A leucine near the C-terminal end of the target lies in a helix, with lysines close by on either side, and offers a hydrophobic foothold on a highly charged surface. The target is a plasmid replication protein RepL domain-containing protein from Peptoanaerobacter stomatis, possibly a single domain of it, and the binder is a 123-residue nanobody.

Target sequence: MYIKKVKNINWFATTIEGMENLYKCNYSKFKGENNLTSSDYRLLFYLLSKIDDNNMAEVEKYENIVKKDKIGLSIRKISEGFKKLIKAEIIIKVKTKYMDMIETTTDTGEIKNERNVIKTYFINPRYFYTGGKENLINKKKYFDDILGKKLSK

Starting nanobody: QVQLVESGGGLVQAGGSLRLSCAASGSISSIYYMGWYRQAPGKERELVAAISTLGRTKYADSVKGRFTISRDNAKNTVYLQMNSLKPEDTAVYYCNFVDLPDDDDDDDDDDYWGKGTPVTVSS

Structure prediction before any mutation:
């Protein structure tokens, strides 16, 4: 696979080994949960479309993903997909940013107060990475450090 | 309404071994981490060991090399093999299951805790 970074274009790279590990992924042997499904890969591609130079993707809450980005998945499939990608260590949640409360009007004319949420996920650089190979080792270390902290209470 | 049931605790002499088990009941399909914590009288609860879905482990420094955590994902069960036990290991041991939240606005994982199983290591 030939992915080349061109000036003024954001690209990500992968390796043959990374792609092989991804399609062979069996993150869970619990109750028939096995490999990633087509819905899970669609969600992953959506996250990759948002990847930045720090290997991070910012997304809104599930309702806004469905309404605004029209990825063709239900809220349930998005929620299940995130859980699978996290359990498989393909992504990890880094932070949540709560935006200011705003007043909105629904399609039926109801007035409600809403707060948008921006969630940041770090994408495991073993599968997909941005930036030069020079920083790949540091990104792997950073991912492993975050994962290790998740095991602490 | 997940219920965690611990077993395997008790009294043992120093240098001995125990194997703790903790099984979850109910419908749980999103358990992310399983682990063991302990609390001695007058002390704060501390992590003993944790294990991820993929088998990544973390141990407290005080138990490394002596304790081994494992999990059986099909049975929703976590185990703690405790070898070379010391009197300092005397505590109530609690199992902990961490679930990924269903609510996308929730920053906190859902925690489930067992009632605890006492372990006493005599000198």
């Amino acid at each position: 696979m030939y992915i080349k970074k061109v000036k003024n274009i954001n690209w990500f790279a992968t390796t043959i080994e990374g792609m092989e590990n991804l399609y062979k992924c069996n993150y869970s042997k619990f109750k028939g949960e096995n490999n990633l499904t087509s819905s899970d890969y669609r969600l992953l591609f959506y996250l990759l479309s948002k990847i930045d130079d720090n290997n991070m993707a910012e997304v809104e809450k599930y309702e806004n993903i469905v309404k605004k980005d029209k990825i063709g998945l239900s809220i349930r499939k998005i929620s299940e997909g995130f859980k699978k990608l996290i359990k498989a260590e393909i992504i990890i949640k880094v932070k949540t940013k709560y935006m200011d409360m705003i007043e909105t009007t629904t399609d039926t004319g109801e007035i409600k107060n809403e707060r948008n949420v921006i969630k940041t996920y770090f994408i495991n650089p073993r599968y997909f990475y941005t930036g030069g190979k020079e920083n790949l080792i540091n990104k792997k270390k950073y991912f492993d450090d975050i994962l290790g902290k998740k095991l602490s209470k | 309404q997940v219920q965690l049931v611990e077993s395997g605790g008790g009294l043992v002499q120093a240098g001995g071994s125990l194997r703790l088990s903790c099984a979850a009941s109910g419908s749980i399909s999103s358990i992310y981490y399983m682990g063991w914590y302990r609390q001695a009288p007058g002390k704060e609860r501390e992590l003993v060991a944790a294990i991820s879905t993929l088998g990544r482990t973390k141990y407290a420094d005080s138990v490394k090399g002596r304790f081994t955590i494992s999990r059986d994902n099909a049975k929703n069960t976590v185990y703690l093999q405790m070898n070379s036990l010391k009197p300092e290991d005397t505590a109530v041991y609690y199992c902990n299951f961490v679930d990924l939240p269903d609510d996308d606005d929730d920053d906190d994982d859902d925690d489930y805790w067992g009632k605890g199983t006492p372990v006493t290591v005599s000198s």

Numbering runs sequentially along each chain rather than following an antibody scheme. The leucine is the target's Leu151, and the binder's CDR1 and CDR2 both touch it. CDR3 carries a long run of aspartates, several of which meet target lysines. Every structure and binding change described here is computed, not measured. Each trial alters the parent, meaning the best design so far, and all substitutions are in the binder.

## Trial 1: positions 29 and 54

As a variant of the parent, Ser29Arg with Leu54Ser is predicted to be a far weaker binder. No reliable complex emerges. In the parent, Ser29 of CDR1 grazes the target's Lys87, while Leu54 of CDR2 rests against the target's Tyr27, Ala88 and Glu89. Arginine may be repelled by the lysine, and serine gives up most of the leucine's nonpolar surface. Either could be responsible.

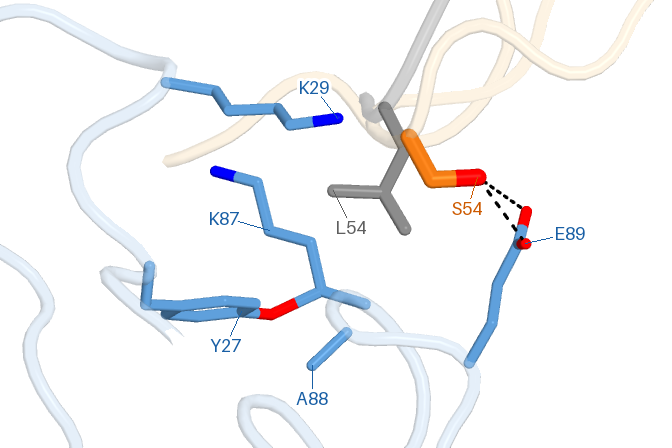
Leu54Ser near the target's Tyr27, Ala88 and Glu89, with the old side chain gray, the new one orange and target residues blue. Here and below, any dashes link polar atoms that lie close in one sampled model; the text counts only contacts that most of the models share.

## Trial 2: positions 26, 56 and 102

The variant combining Gly26Asp, Arg56Lys and Asp102Asn is judged far worse than the parent in predicted binding. Its placement is uncertain. Gly26 of CDR1 has no steady contact, but Arg56 of CDR2 forms a salt bridge with the target's Glu89, and Asp102 of CDR3 forms one with the target's Lys83. Lysine keeps the charge without arginine's broad hydrogen-bonding group, and asparagine is neutral, so both pairings may suffer.

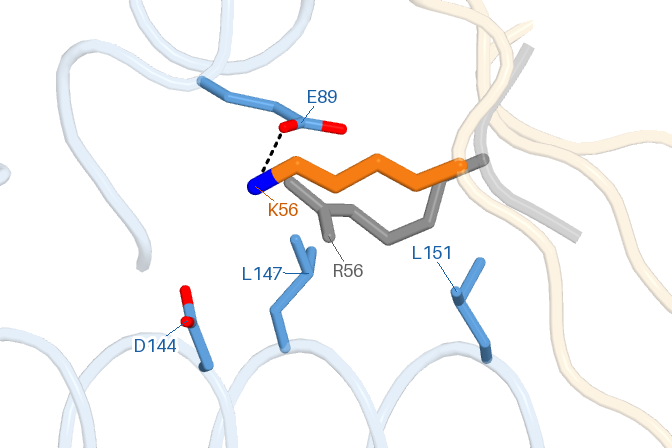
Arg56Lys beside the target's Glu89, Asp144, Leu147 and Leu151.

## Trial 3: position 104

Asp104Glu renders the binder neither more nor less potent in the model. Both side chains at this CDR3 position lie against the target's Lys61 and Tyr62 and hydrogen-bond to the latter's backbone. The longer glutamate adds a salt bridge with the target's Lys119, while the residue's own backbone hydrogen bond moves from that lysine to Lys93. The binder's Asp105 loses a hydrogen bond, so the loop seems to exchange contacts without net gain. The parent is kept.

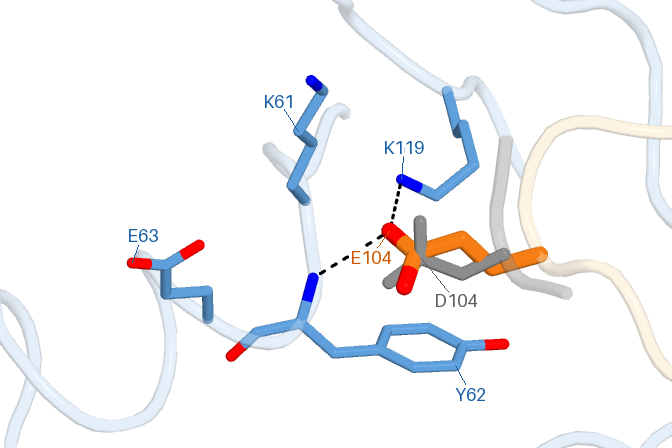
Asp104Glu among the target's Lys61, Tyr62, Glu63 and Lys119.

## Trial 4: position 101

The Pro101Glu variant should, by prediction, bind less tightly than the parent. It has no well-defined pose. Pro101 of CDR3 only brushes the target's Lys83, so the contacts do not explain the loss. Proline restricts the backbone and may help position its neighbors, Leu100 and Asp102.

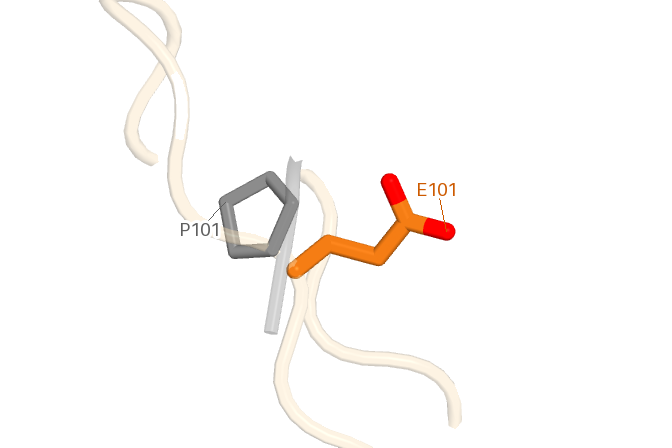
Pro101Glu, with no target residue near enough to be drawn.

## Trial 5: positions 32 and 104

Tyr32Asp with Asp104Phe leaves the predicted hold on the target far looser. The model cannot settle on a complex. Tyr32 of CDR1 ordinarily covers the target's Ile86 and Lys87, and a short, charged aspartate is probably a poor replacement for that nonpolar contact. Phenylalanine at 104 also forfeits the side-chain hydrogen bond to the target's Tyr62. The two effects cannot be separated.

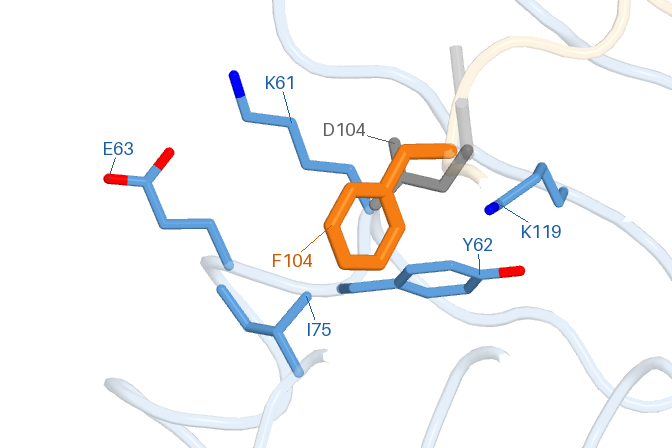
Asp104Phe, laid onto the parent's pose, near the target's Lys61, Tyr62 and Lys119.

## Trial 6: position 56

Arg56Leu, when placed in the parent, shifts predicted binding very unfavorably. No dependable pose remains. Besides pairing with the target's Glu89, the arginine lies along the target's Leu147 and Leu151. Leucine could offer nonpolar contact but no salt bridge. Because it is the only change, the result points to a need for arginine's combination of reach and charge.

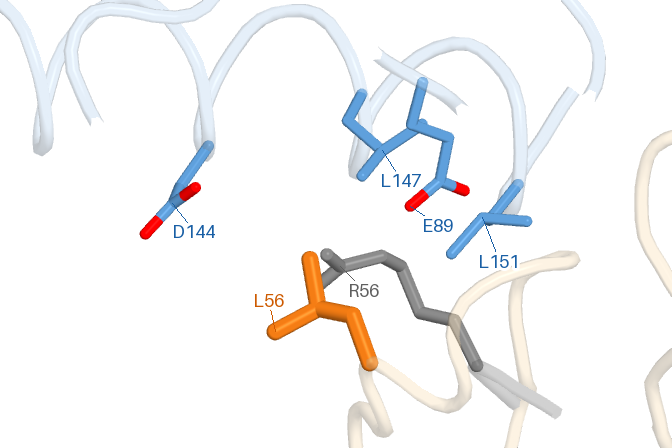
Arg56Leu beside the target's Glu89, Asp144, Leu147 and Leu151.

## Trial 7: positions 29, 31 and 100

The variant carrying Ser29Asp, Ile31Gln and Leu100Glu is expected to be a far weaker binder than the parent. It cannot be placed with confidence. Ser29 and Ile31 of CDR1 only skim the target's Lys87, whereas Leu100 of CDR3 sits against the target's Lys83, Ile86 and Lys87. Lysines have long hydrocarbon stems, so this patch may suit leucine better than its positive charge suggests. That makes Leu100Glu a plausible, though unproven, cause.

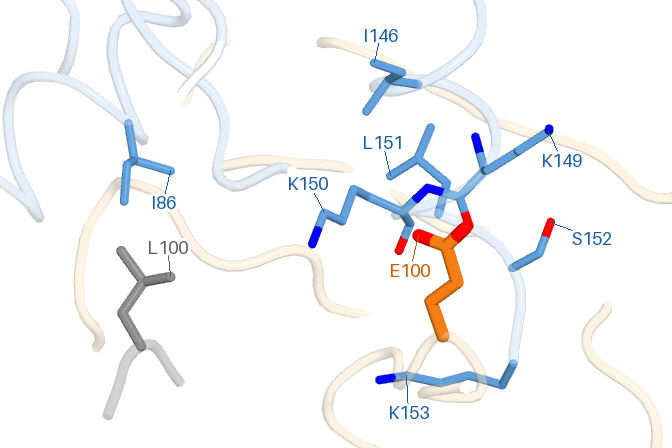
Leu100Glu, laid onto the parent's pose, with the target's Ile86, Ile146 and Lys149 through Lys153.

## Trial 8: positions 54 and 58

Leu54Ser with Lys58Leu is compared with the parent, and its predicted binding is judged far worse. The binding geometry is unresolved. Lys58 of CDR2 touches the target's Leu151 and hydrogen-bonds to its Ser152 and Gly148 backbone, bonds a leucine side chain cannot make. Leu54Ser has now appeared in two large losses, which casts suspicion on it without isolating it.

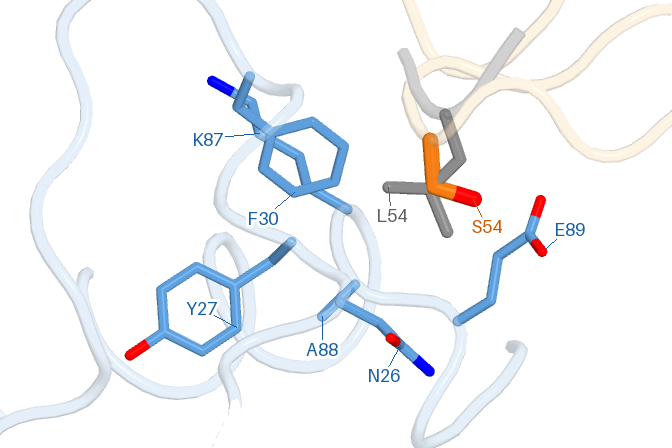
Leu54Ser near the target's Tyr27, Phe30, Ala88 and Glu89.

## Trial 9: positions 54 and 100

Leu54Phe with Leu100Ile renders the binder far less potent in the model. Again there is no trustworthy pose. Both replacements are hydrophobic, but phenylalanine brings a bulky ring toward the target's Tyr27 and Ala88, and isoleucine branches closer to the backbone beside the target's Ile86. Shape apparently matters at one or both positions.

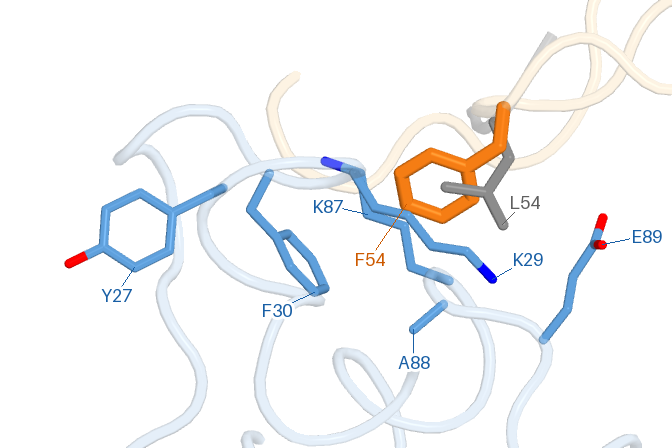
Leu54Phe near the target's Tyr27, Phe30, Ala88 and Glu89.

## Trial 10: positions 32 and 58

The variant with Tyr32Leu and Lys58Leu should, by prediction, bind more tightly than the parent. Leu32 preserves the contact with the target's Ile86 and Lys87. Leu58 gives up the lysine's hydrogen bonds but stays against the target's Leu151 and Ser152, and shedding a positive charge near this lysine-rich stretch may help. Elsewhere, the binder's Thr53 meets the target's Lys87, and its Asp105 pairs with the target's Lys61.

Neither substitution can take the credit alone, and both pass into the new parent. Since Leu58 is tolerated here, Leu54Ser becomes the likelier culprit in trial 8.

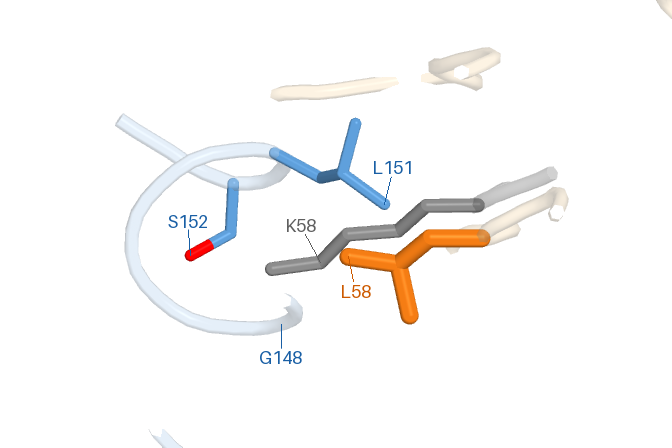
Lys58Leu beside the target's Gly148, Leu151 and Ser152.

## Trial 11: positions 104 and 111

Asp104Leu with Asp111Trp leaves the predicted hold about as it was. Residue 104 moves from the target's Tyr62 to its Phe82 and Lys83, while Trp111, also in CDR3, replaces a salt bridge to the target's Lys153 with packing against it. The binder's Asp105 switches from the target's Lys61 to Lys119. This part of CDR3 appears able to rearrange at little cost. Neither substitution is retained.

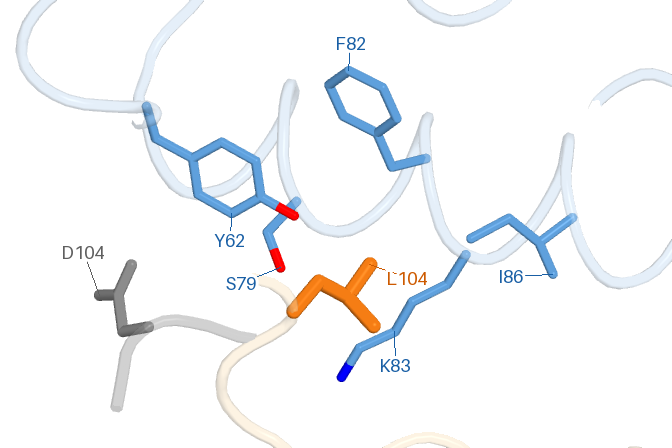
Asp104Leu, with the old binder laid onto the new pose, near the target's Tyr62, Phe82 and Lys83.

## Trial 12: positions 50, 52 and 53

Ala50Ser, Ser52Thr and Thr53Val, when placed together in the parent, shift predicted binding favorably. All three lie in CDR2. Ser50 keeps alanine's contact with the target's Leu151 and adds a hydrogen bond to its backbone. Thr52 preserves the hydrogen bond to the target's Glu89 and, with its extra methyl group, also reaches the target's Leu147. Valine at 53 swaps a hydroxyl for a methyl and adds the target's Tyr27 to its contact with Lys87.

These small changes seem to improve the fit while preserving existing bonds, though their individual shares are unknown. All three are carried forward.

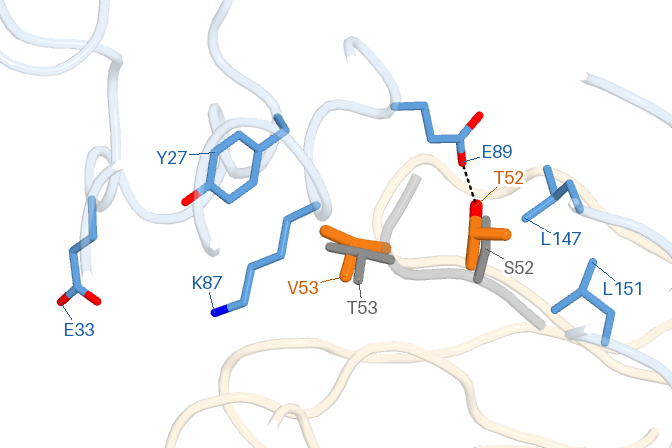
Ser52Thr and Thr53Val among the target's Tyr27, Lys87, Glu89, Leu147 and Leu151.

## Trial 13: positions 56 and 98

As a variant of the parent, Arg56Asn with Val98Glu is predicted to be a far weaker binder. No convincing pose is found. Arg56 now bridges the target's Glu89 and Asp144, despite the like charge of the target's Arg126 nearby, and short, neutral asparagine can form neither salt bridge. This agrees with trial 6, although glutamate at CDR3 position 98, where valine grazes the target's Lys153, may contribute.

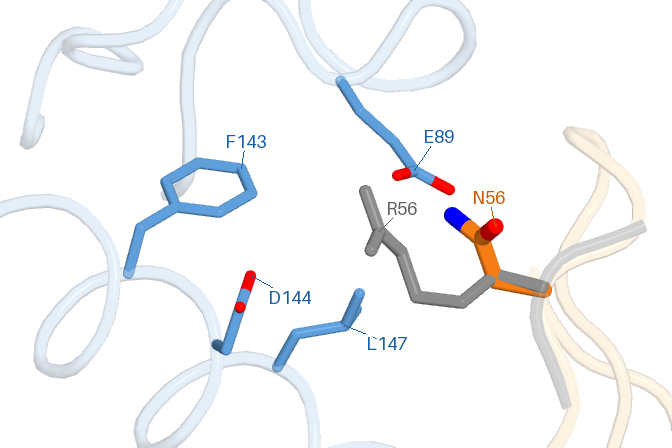
Arg56Asn, laid onto the parent's pose, near the target's Glu89, Phe143, Asp144 and Leu147.

## Trial 14: positions 29, 58 and 106

The combination of Ser29Ile, Leu58Ser and Asp106Leu is judged far worse than the parent in predicted binding. Ser58 hydrogen-bonds to the target's Ser152 but abandons leucine's contact with its Gly148 and Leu151. Residue 29 and CDR3 residue 106 are marginal before and after, ending up near the target's Phe30 and Tyr98, respectively. The binder's Asp111 also loses its salt bridge to the target's Lys153. Uncovering Leu151 is a reasonable explanation, but not the only one.

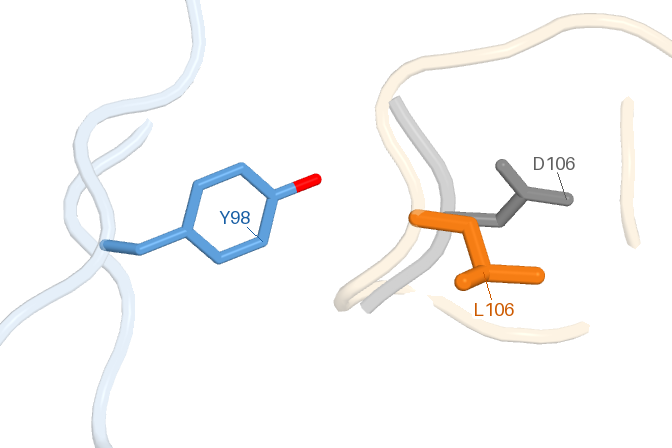
Asp106Leu near the target's Tyr98.

## Trial 15: position 28

Ile28Thr renders the binder more potent in the model. Ile28 of CDR1 has no steady contact, and threonine only brushes the target's Phe30. The larger change is at the binder's Ser30, which gains hydrogen bonds to the target's Glu33 and Lys87. The smaller, more polar residue probably acts indirectly, letting CDR1 settle against the target. This variant becomes the parent.

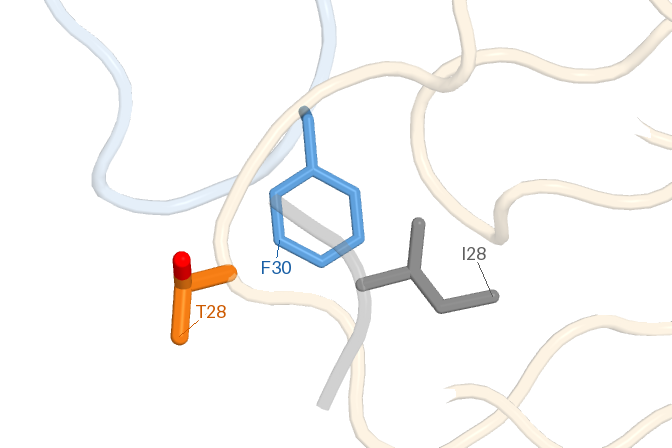
Ile28Thr, with the old binder laid onto the new pose, near the target's Phe30.

## Trial 16: position 58

The Leu58Phe variant should, by prediction, bind about as well as the parent. The ring touches the same target residues as leucine, Leu151 and Ser152, while the binder's Asn96 and Asp111 lose their bonds to the target's Lys153. The position seems to accept either large nonpolar side chain, with no benefit from extra bulk. Leucine stays.

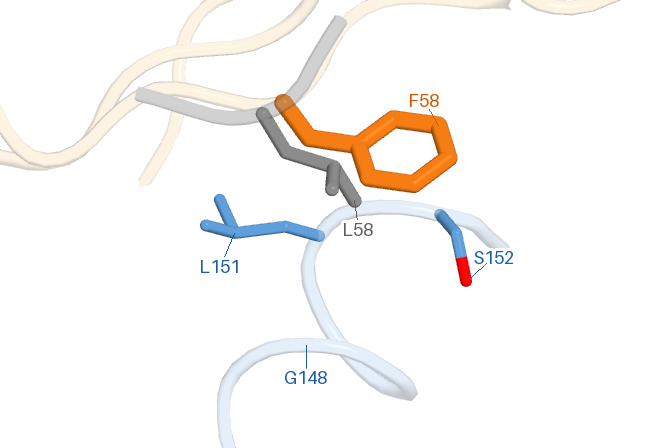
Leu58Phe beside the target's Gly148, Leu151 and Ser152.

## Trial 17: positions 29, 32 and 108

Ser29Leu, Leu32Asp and Asp108Ser together leave the predicted hold far looser. The complex is no longer well defined. In this parent, Ser29 hydrogen-bonds to the target's Lys87 and Leu32 lies against the same lysine, so the substitutions threaten both interactions. Asp108 of CDR3 has no steady partner. As in trial 5, aspartate at 32 accompanies a large loss, without being tested alone.

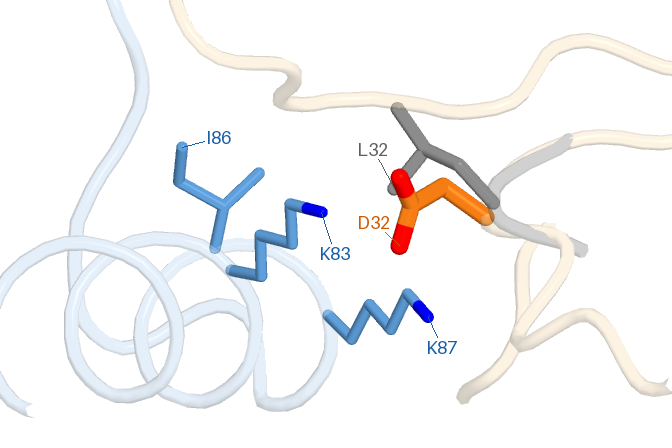
Leu32Asp, laid onto the parent's pose, near the target's Lys83, Ile86 and Lys87.

## The resulting design

The best design is the one from trial 15, which carries Ile28Thr, Tyr32Leu, Ala50Ser, Ser52Thr, Thr53Val and Lys58Leu. It is predicted to bind far better than the starting nanobody, with a confidently modelled interface.

Final sequence: QVQLVESGGGLVQAGGSLRLSCAASGSTSSILYMGWYRQAPGKERELVASITVLGRTLYADSVKGRFTISRDNAKNTVYLQMNSLKPEDTAVYYCNFVDLPDDDDDDDDDDYWGKGTPVTVSS

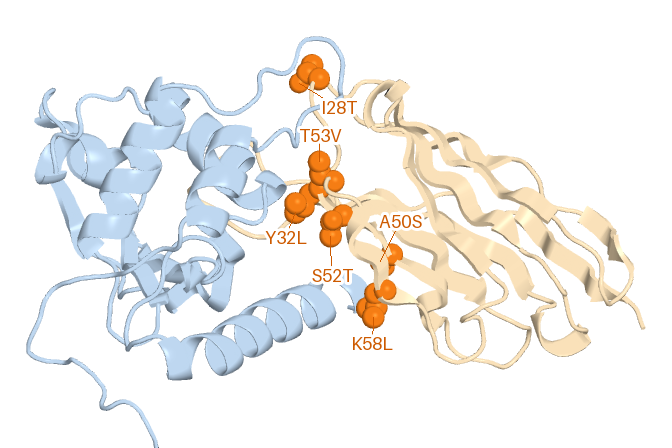
The final complex, with the target pale blue, the binder pale orange and the side chains that differ from the start as orange spheres.

## What the target asks of a binder

The predictions favor a closely fitted CDR2 spanning the target's Tyr27, Glu89, Leu147 and Leu151. Arginine at binder position 56, paired with the target's Glu89 and Asp144, has direct support. Around it, the preferred set is serine at 50 and threonine at 52 for hydrogen bonds, with valine at 53, leucine at 54 and leucine or phenylalanine at 58 for nonpolar contact.

On the target's Lys83, Ile86 and Lys87, the predictions favor leucines at binder positions 32 and 100 and an aspartate at 102 for the salt bridge, although these were never varied alone. Threonine at 28 and serines at 29 and 30 suit the edge of the site. Positions 104 and 111 appear more permissive.

The changes to avoid are replacing Arg56 or Pro101 and, on less direct evidence, shrinking residue 54 or 58 to serine or putting acids at 32 and 100. Although the target is rich in lysine, no trial that introduces a new negative charge improves predicted binding. The gains come from modest changes in shape and polarity within CDR1 and CDR2.